Student: The target is a coil-containing protein from unclassified Caudoviricetes: MKQFIEWLKWSVYRIQVAKEMHIRFSGTWSFYECWSYAICFQCSYESMVQAGDKPIAVDDVEEEISCWND

The starting binder is an antibody Fv: VH: QVQLVQSGAEVKKPGASVKVSCKASGYTSDRFVIHWVRQAPGQGLEWMGRIIPAIGITKYAPRLQDRVTMTRDTSTSTVYMELSSLRSEDTAVYYCARPDYGPKAYWGQGTTVTVSS VL: DVVMTQSPLSLPVTLGQPASISCKSSQSLLDEYGKQLLNWFQQRPGQSPRRLIYEASKRSSGVPDRFSGSGSGTDFTLKISRVEAEDVGVYYCMQYLYEPHTFGQGTRLEIK

Folding the sequences together gives this model.
Amino acid sequence: MKQFIEWLKWSVYRIQVAKEMHIRFSGTWSFYECWSYAICFQCSYESMVQAGDKPIAVDDVEEEISCWND
Amino acid sequence: QVQLVQSGAEVKKPGASVKVSCKASGYTSDRFVIHWVRQAPGQGLEWMGRIIPAIGITKYAPRLQDRVTMTRDTSTSTVYMELSSLRSEDTAVYYCARPDYGPKAYWGQGTTVTVSS
Amino acid sequence: DVVMTQSPLSLPVTLGQPASISCKSSQSLLDEYGKQLLNWFQQRPGQSPRRLIYEASKRSSGVPDRFSGSGSGTDFTLKISRVEAEDVGVYYCMQYLYEPHTFGQGTRLEIK
Repeated sequence: MKQFIEWLKWSVYRIQVAKEMHIRFSGTWSFYECWSYAICFQCSYESMVQAGDKPIAVDDVEEEISCWND
Repeated sequence: QVQLVQSGAEVKKPGASVKVSCKASGYTSDRFVIHWVRQAPGQGLEWMGRIIPAIGITKYAPRLQDRVTMTRDTSTSTVYMELSSLRSEDTAVYYCARPDYGPKAYWGQGTTVTVSS
Repeated sequence: DVVMTQSPLSLPVTLGQPASISCKSSQSLLDEYGKQLLNWFQQRPGQSPRRLIYEASKRSSGVPDRFSGSGSGTDFTLKISRVEAEDVGVYYCMQYLYEPHTFGQGTRLEIK
């Protein structure tokens, strides 16, 4: 039950990340590609949840893209 | 700063293949989308396709789909474009680029590929 | 494929005067999120292309504010308010809503 709930929370967050990525990259990326890329957020997501933080997909995507423009 | 550095010029015969590299510095290669665009002498620009190195997913222009392959090596922050069954009309400058979304865009210096008999 | 048509193809201008380049697409470039997926590039002689404008109207980082983009749907315009000597080159529009991504034929800007 708890593992299923955590899987659901991660799955919802991943879809939220994919949506935010797709808004920015719709001309180049399909939604499936955005969802595939969102796996790159999993370790950070799990660390934030373990620390008691609530991950916010919009903020996390902005931080990711800012690293691309260093 | 991000910089895209491409491999040197190539001279090839018809029917051969060419593989052009594009190395990103100042950024991990698996965090980039890289497009390939070519420009024949005195002509405009043609989009060839792109790769998302982090997930290895590619998309190619339909006109080139049978002959183009894009790959990556995440350990060296490098992507590759390979074009096979070369023809004289493939003579062009080949660019890798991150021309996408957001306030910054990057282009490689270009790689001249000459196909002659 | 989406056809991108630029006019004029050759644009001689006097230094300090404005310039305007038109780009028309065979299909609307409005995406499902309300963005106009049209880029403008500048290619100076002997150099790689440089993006000036993205999403039809947003200036790329480091691009002077004398460059502006406008338009929606199928009709787009790049304007240079005061042409400088460094602006010589070929200008391309590109749509990136549909695959393959396609470019206009280019507009050669020259100083009279």

Where do they meet?

Tutor: The site spans the target's S26 to W29 loop, the helices flanking it, and a helical stretch around W68. Binder residues carry HC for heavy chain or LC for light chain, and unprefixed residues are the target's. Numbering is sequential along each chain. Every structure and binding effect here is computed, not measured.

Student: HC V33, in CDR-H1, rests against target T28 and W29. Does HC V33D make a better or a worse binder?

Tutor: A better one, by prediction. The aspartate keeps contact with W29 and adds a hydrogen bond to it, which may explain the gain, although HC R31 loses its backbone bond to W68. This candidate becomes the reference, the best design so far, on which substitutions are made and judged.

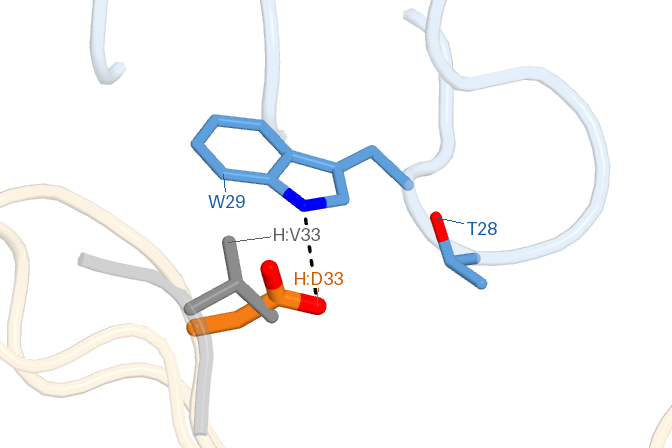
HC V33D beside target T28 and W29, with the old side chain gray, the new one orange and target residues blue. Throughout, dashed lines are the polar contacts of just the one model drawn; only those that persist from model to model count as bonds in the text.

Student: HC I52, in CDR-H2, lies against W29 and E33. Is HC I52Y good or bad news?

Tutor: Bad news: predicted binding suffers greatly, and the reference stays. The pose is too uncertain to read contacts from, so crowding by the large ring is only a possibility.

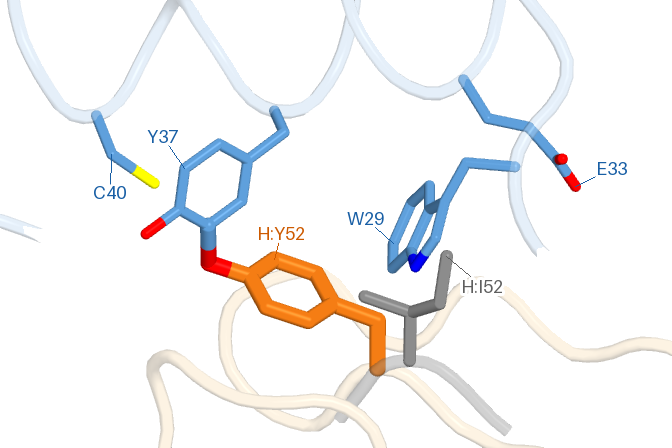
HC I52Y with target W29, E33, Y37 and C40.

Student: LC Y96, in CDR-L3, now only grazes target G27 and T28. Would LC Y96F be a gain or a loss?

Tutor: Neither is predicted, so it is not kept. Phenylalanine brushes the same residues and S26, suggesting that the tyrosine hydroxyl contributes little.

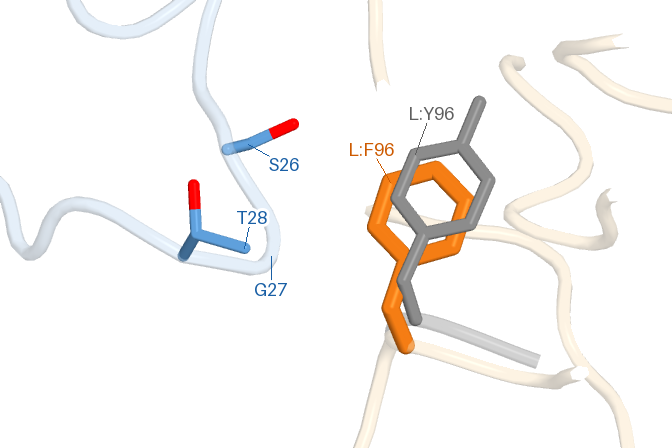
LC Y96F with target S26, G27 and T28.

Student: HC K59 in CDR-H2 skims S30 and E33, while LC L97 in CDR-L3 has no lasting contact. Do HC K59F and LC L97F together make the binder stickier?

Tutor: No, less sticky in the model, and both are dropped. HC F59 finds no stable partner, and LC F97 just reaches G27. Losing a positive charge near E33 could matter, but the two effects cannot be separated.

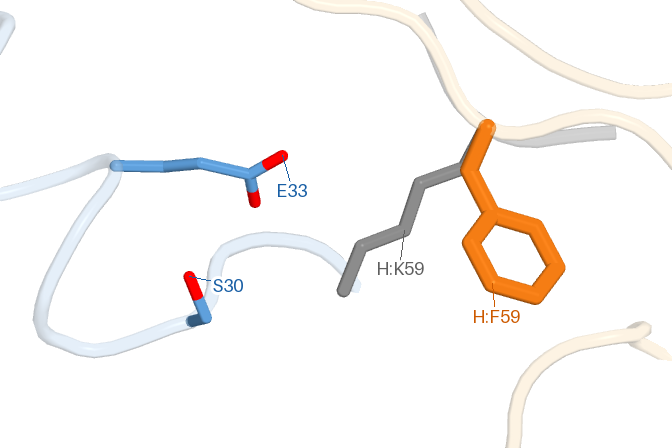
HC K59F with target S30 and E33.

Student: HC F32, in CDR-H1, leans on W68. Is HC F32M a poorer or a stronger binder than the reference?

Tutor: It is computed to be equivalent, so phenylalanine stays. Methionine also lies against W68, and a flexible hydrophobic chain apparently serves as well as a ring.

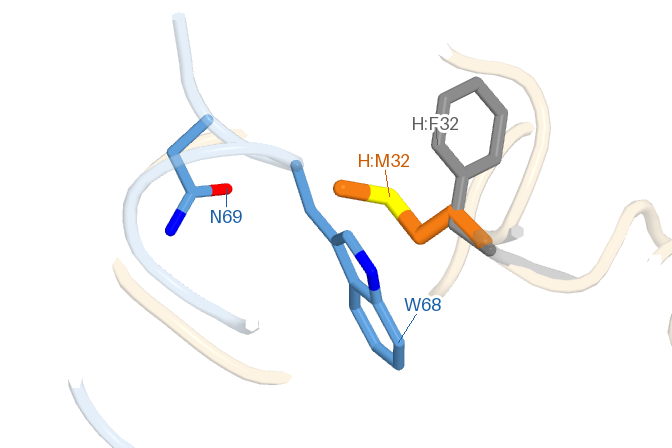
HC F32M with target W68 and N69.

Student: HC P103, in CDR-H3, makes no consistent contact. Is the binder better or worse with HC P103Y?

Tutor: Neither; predicted binding stays comparable, and proline remains. Tyrosine hydrogen-bonds to E62 and sits against I65 and N69. The contacts do not explain why this brings no benefit.

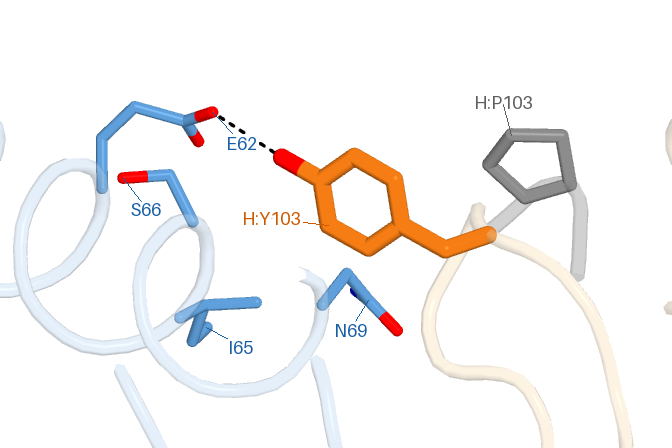
HC P103Y with target E62, I65, S66 and N69.

Student: LC E99, in CDR-L3, lightly touches target T28. Is LC E99Y good or bad news?

Tutor: Neutral news for modelled binding, so it is set aside. Tyrosine packs against target T28 and hydrogen-bonds to its backbone. That bond may merely replace one the backbone makes with water.

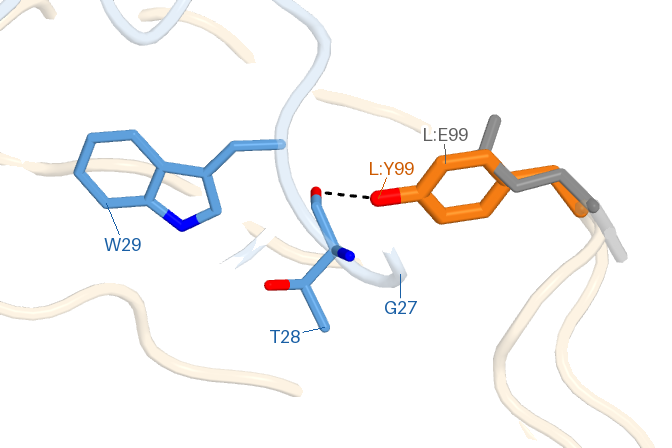
LC E99Y with target G27, T28 and W29.

Student: HC R31 in CDR-H1 forms a salt bridge with E64 and contacts Y37 and W68. LC Y33 in CDR-L1 hydrogen-bonds to H22 and covers H22, I23 and S26. Would HC R31M with LC Y33D be a gain or a loss?

Tutor: A predicted loss, and neither is kept. Methionine only grazes Y37, and aspartate scarcely reaches I23 and S26. The salt bridge, the H22 bond and the ring's packing vanish together, probably causing the decline, though neither substitution can be singled out.

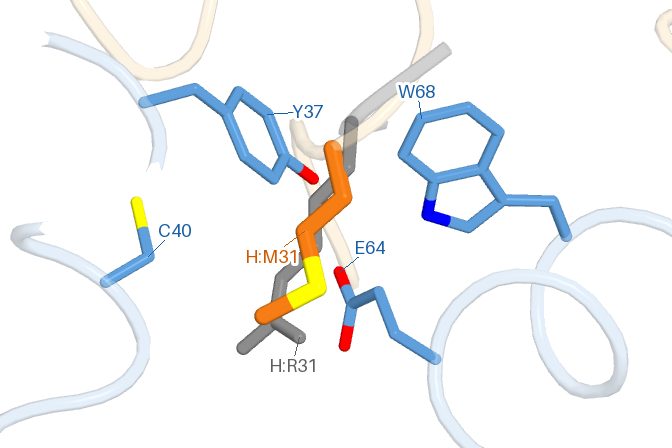
HC R31M with target Y37, C40, E64 and W68.

Student: Back at LC Y96, with its faint hold on target G27 and T28, does LC Y96V make the binder stickier?

Tutor: No, about equally sticky by prediction, and the reference stands. Valine keeps both faint contacts, so the ring seems dispensable.

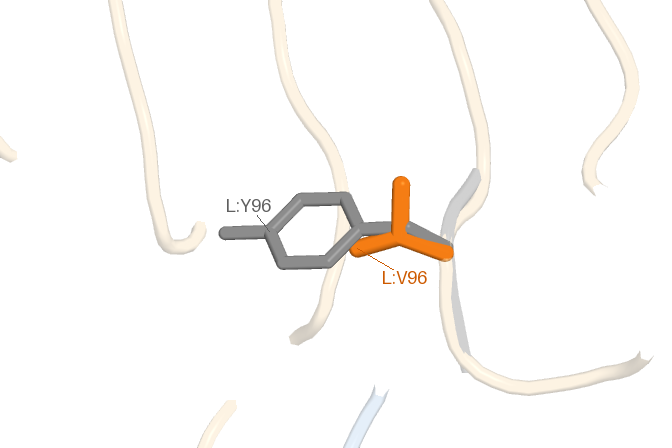
LC Y96V, with no target residue near enough to draw.

Student: HC Y27 in CDR-H1 brushes D70, as LC Y96 does the target loop. Is HC Y27T with LC Y96D a poorer or a stronger binder?

Tutor: An equivalent one in the model, so neither carries forward. Both new residues keep those marginal contacts, which are perhaps too slight for size or charge to matter much.

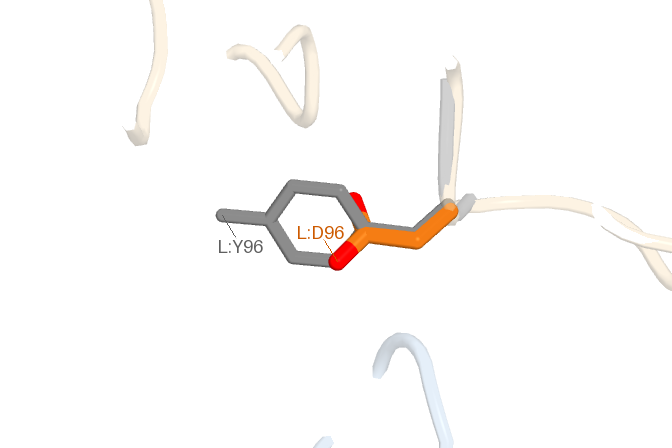
LC Y96D, with no target residue within drawing range.

Student: HC I55 in CDR-H2 lies along E33, S36 and Y37. HC Y101 in CDR-H3 contacts F25 and W68 and hydrogen-bonds to W29. Is the binder better or worse with HC I55V and HC Y101K?

Tutor: Worse, as computed, so both are discarded. Valine only skims S36, Y37 and I39. Lysine keeps F25 and bonds to target T28, while LC H101 loses its bond to the G27 backbone. Thinner packing or a charge among aromatic residues could be responsible.

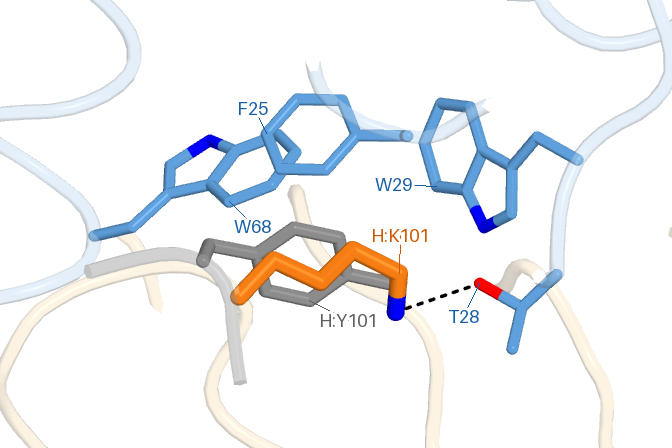
HC Y101K with target F25, T28, W29 and W68.

Student: HC T28, in CDR-H1, has no persistent contact. Is HC T28A good or bad news?

Tutor: Good news: predicted binding rises, and this candidate becomes the reference. Alanine settles against C67 and W68, while HC Y101 trades W68 for packing and a hydrogen bond at target T28. The smaller, nonpolar side chain may let CDR-H1 approach the helix more closely.

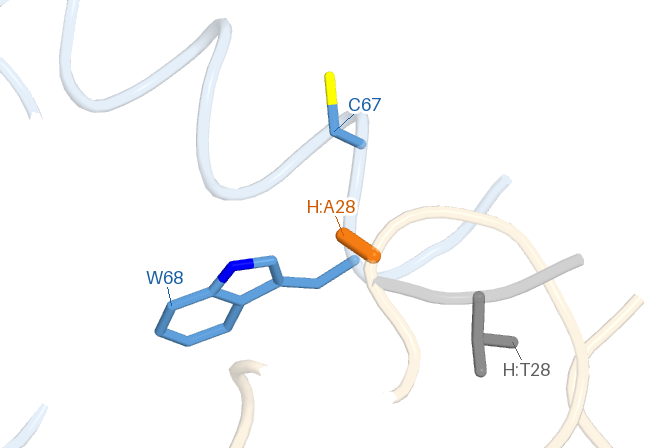
HC T28A with target C67 and W68, the old binder laid onto the new pose.

Student: HC Y101 now touches F25 and target T28, hydrogen-bonding to the latter. Would HC Y101Q be a gain or a loss?

Tutor: Neither one in the prediction, and tyrosine stays. Glutamine preserves that bond and lies against R24 and F25, so a neutral polar chain seems able to stand in for the ring.

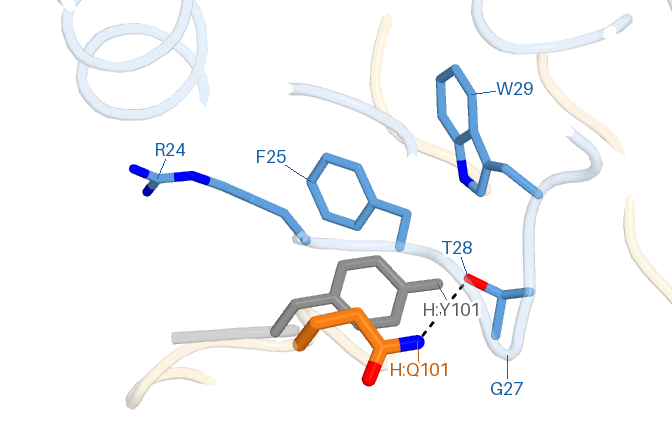
HC Y101Q with target R24, F25, G27, T28 and W29.

Student: HC P53 in CDR-H2 lacks any stable contact, and LC E99 grazes target G27 and T28. Do HC P53I and LC E99L make the binder stickier?

Tutor: Yes, stickier in the model, and both join the reference. Isoleucine still has no regular partner and leucine only grazes the same pair, although HC I52 gains Y37 and some contacts elsewhere lapse. The contacts leave the gain unexplained. Replacing proline might relax CDR-H2, or removing a charge might ease burial, but neither substitution can take the credit alone.

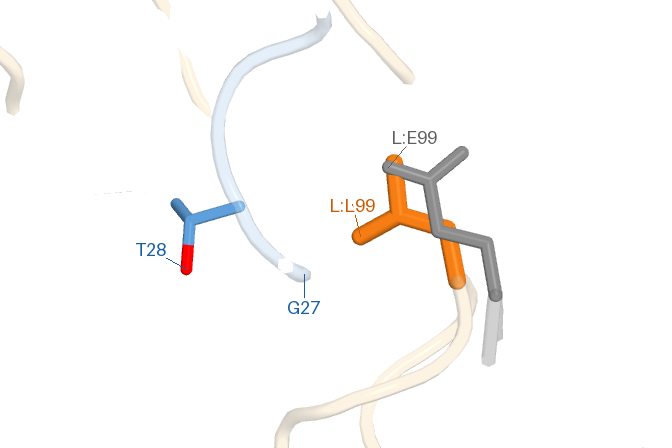
LC E99L with target G27 and T28.

Student: HC I55 now rests on S36 and Y37. Does HC I55V alone make a better or a worse binder?

Tutor: Neither; expected binding is comparable, and isoleucine stays. Valine holds S36 but gives up packing against Y37, apparently at little cost. That points toward HC Y101K as the trouble in the earlier pair, though the reference has since changed.

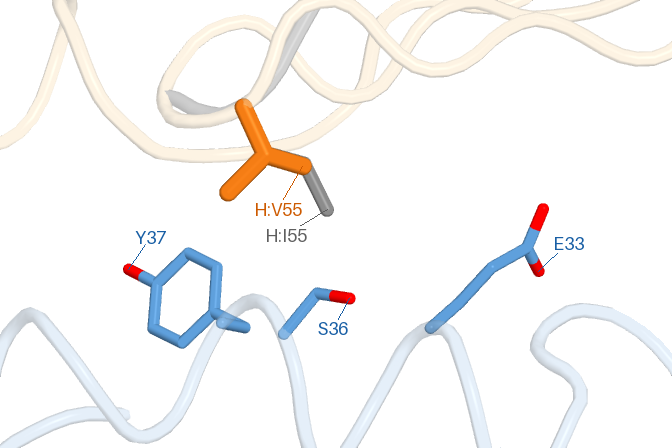
HC I55V with target E33, S36 and Y37.

Student: HC I52 now nestles among W29, E33 and Y37. Is HC I52F good or bad news?

Tutor: Bad news: computed binding falls sharply, and the candidate is dropped. Phenylalanine keeps W29 and E33 but loses Y37, as do HC R31 and HC A54. The ring may disturb the fit against this helix.

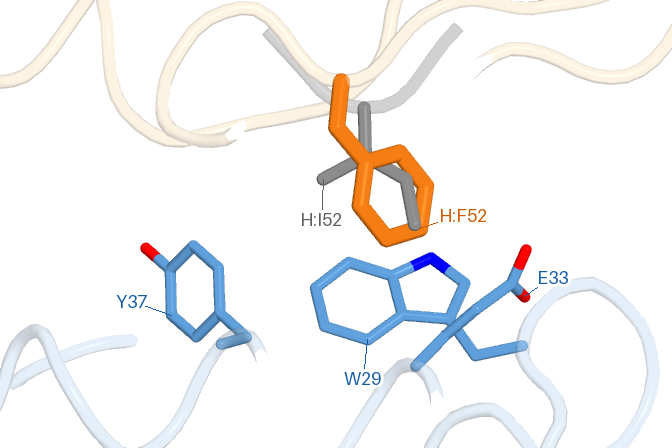
HC I52F with target W29, E33 and Y37.

Student: From those same contacts, would HC I52L be a gain or a loss?

Tutor: A large predicted loss, so isoleucine remains. Leucine also keeps W29 and E33, while both it and HC R31 lose packing against Y37. Since leucine matches isoleucine in size, bulk alone cannot explain the results here. The position probably depends on isoleucine's shape, branched close to the backbone.

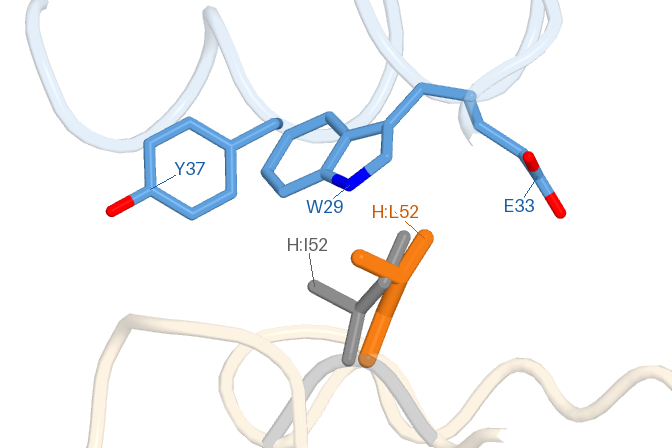
HC I52L with target W29, E33 and Y37.

Student: HC R98, in CDR-H3, hydrogen-bonds to N69 and the W68 backbone. Is HC R98Q a poorer or a stronger binder than the reference?

Tutor: It is predicted to be equivalent, and arginine stays. Glutamine retains the backbone bond, suggesting that neither the charge nor the N69 bond is essential.

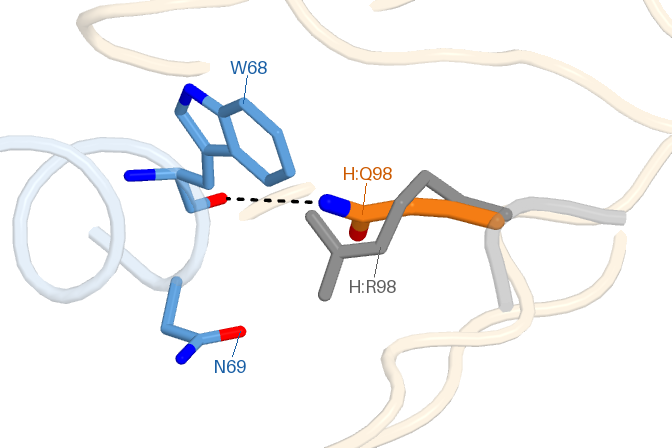
HC R98Q with target W68 and N69.

Student: Which design ranks best overall?

Tutor: The one carrying HC T28A, HC V33D, HC P53I and LC E99L, predicted to bind far better than the start: VH: QVQLVQSGAEVKKPGASVKVSCKASGYASDRFDIHWVRQAPGQGLEWMGRIIIAIGITKYAPRLQDRVTMTRDTSTSTVYMELSSLRSEDTAVYYCARPDYGPKAYWGQGTTVTVSS VL: DVVMTQSPLSLPVTLGQPASISCKSSQSLLDEYGKQLLNWFQQRPGQSPRRLIYEASKRSSGVPDRFSGSGSGTDFTLKISRVEAEDVGVYYCMQYLYLPHTFGQGTRLEIK

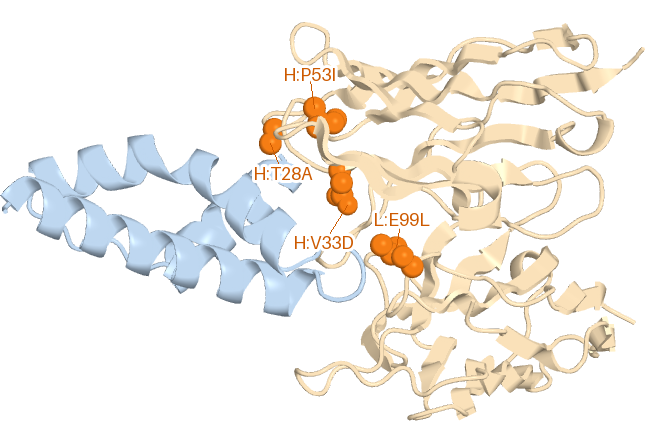
The whole final complex, target pale blue and binder pale orange, with side chains that differ from the start as orange spheres.

Student: What does this target want from a binder?

Tutor: The predictions favor isoleucine at HC 52, fitted among W29, E33 and Y37, an aspartate at HC 33 to hydrogen-bond with W29, and a small alanine at HC 28 against W68. They also favor HC I53 with LC L99, on evidence for the pair only. HC R31, pairing with E64, and LC Y33, covering H22 and I23, likewise appear jointly worth keeping.

Other contacts allow more freedom: hydrophobic phenylalanine or methionine at HC 32, isoleucine or valine at HC 55, a hydrogen-bond donor at HC 98, and neutral tyrosine or glutamine at HC 101. LC 96 tolerates varied chemistry, and extra tyrosine contacts at HC 103 or LC 99 bring no computed advantage.

The predictions argue most strongly against aromatic residues or leucine at HC 52, and more tentatively against lysine at HC 101 or paired phenylalanines at HC 59 and LC 97.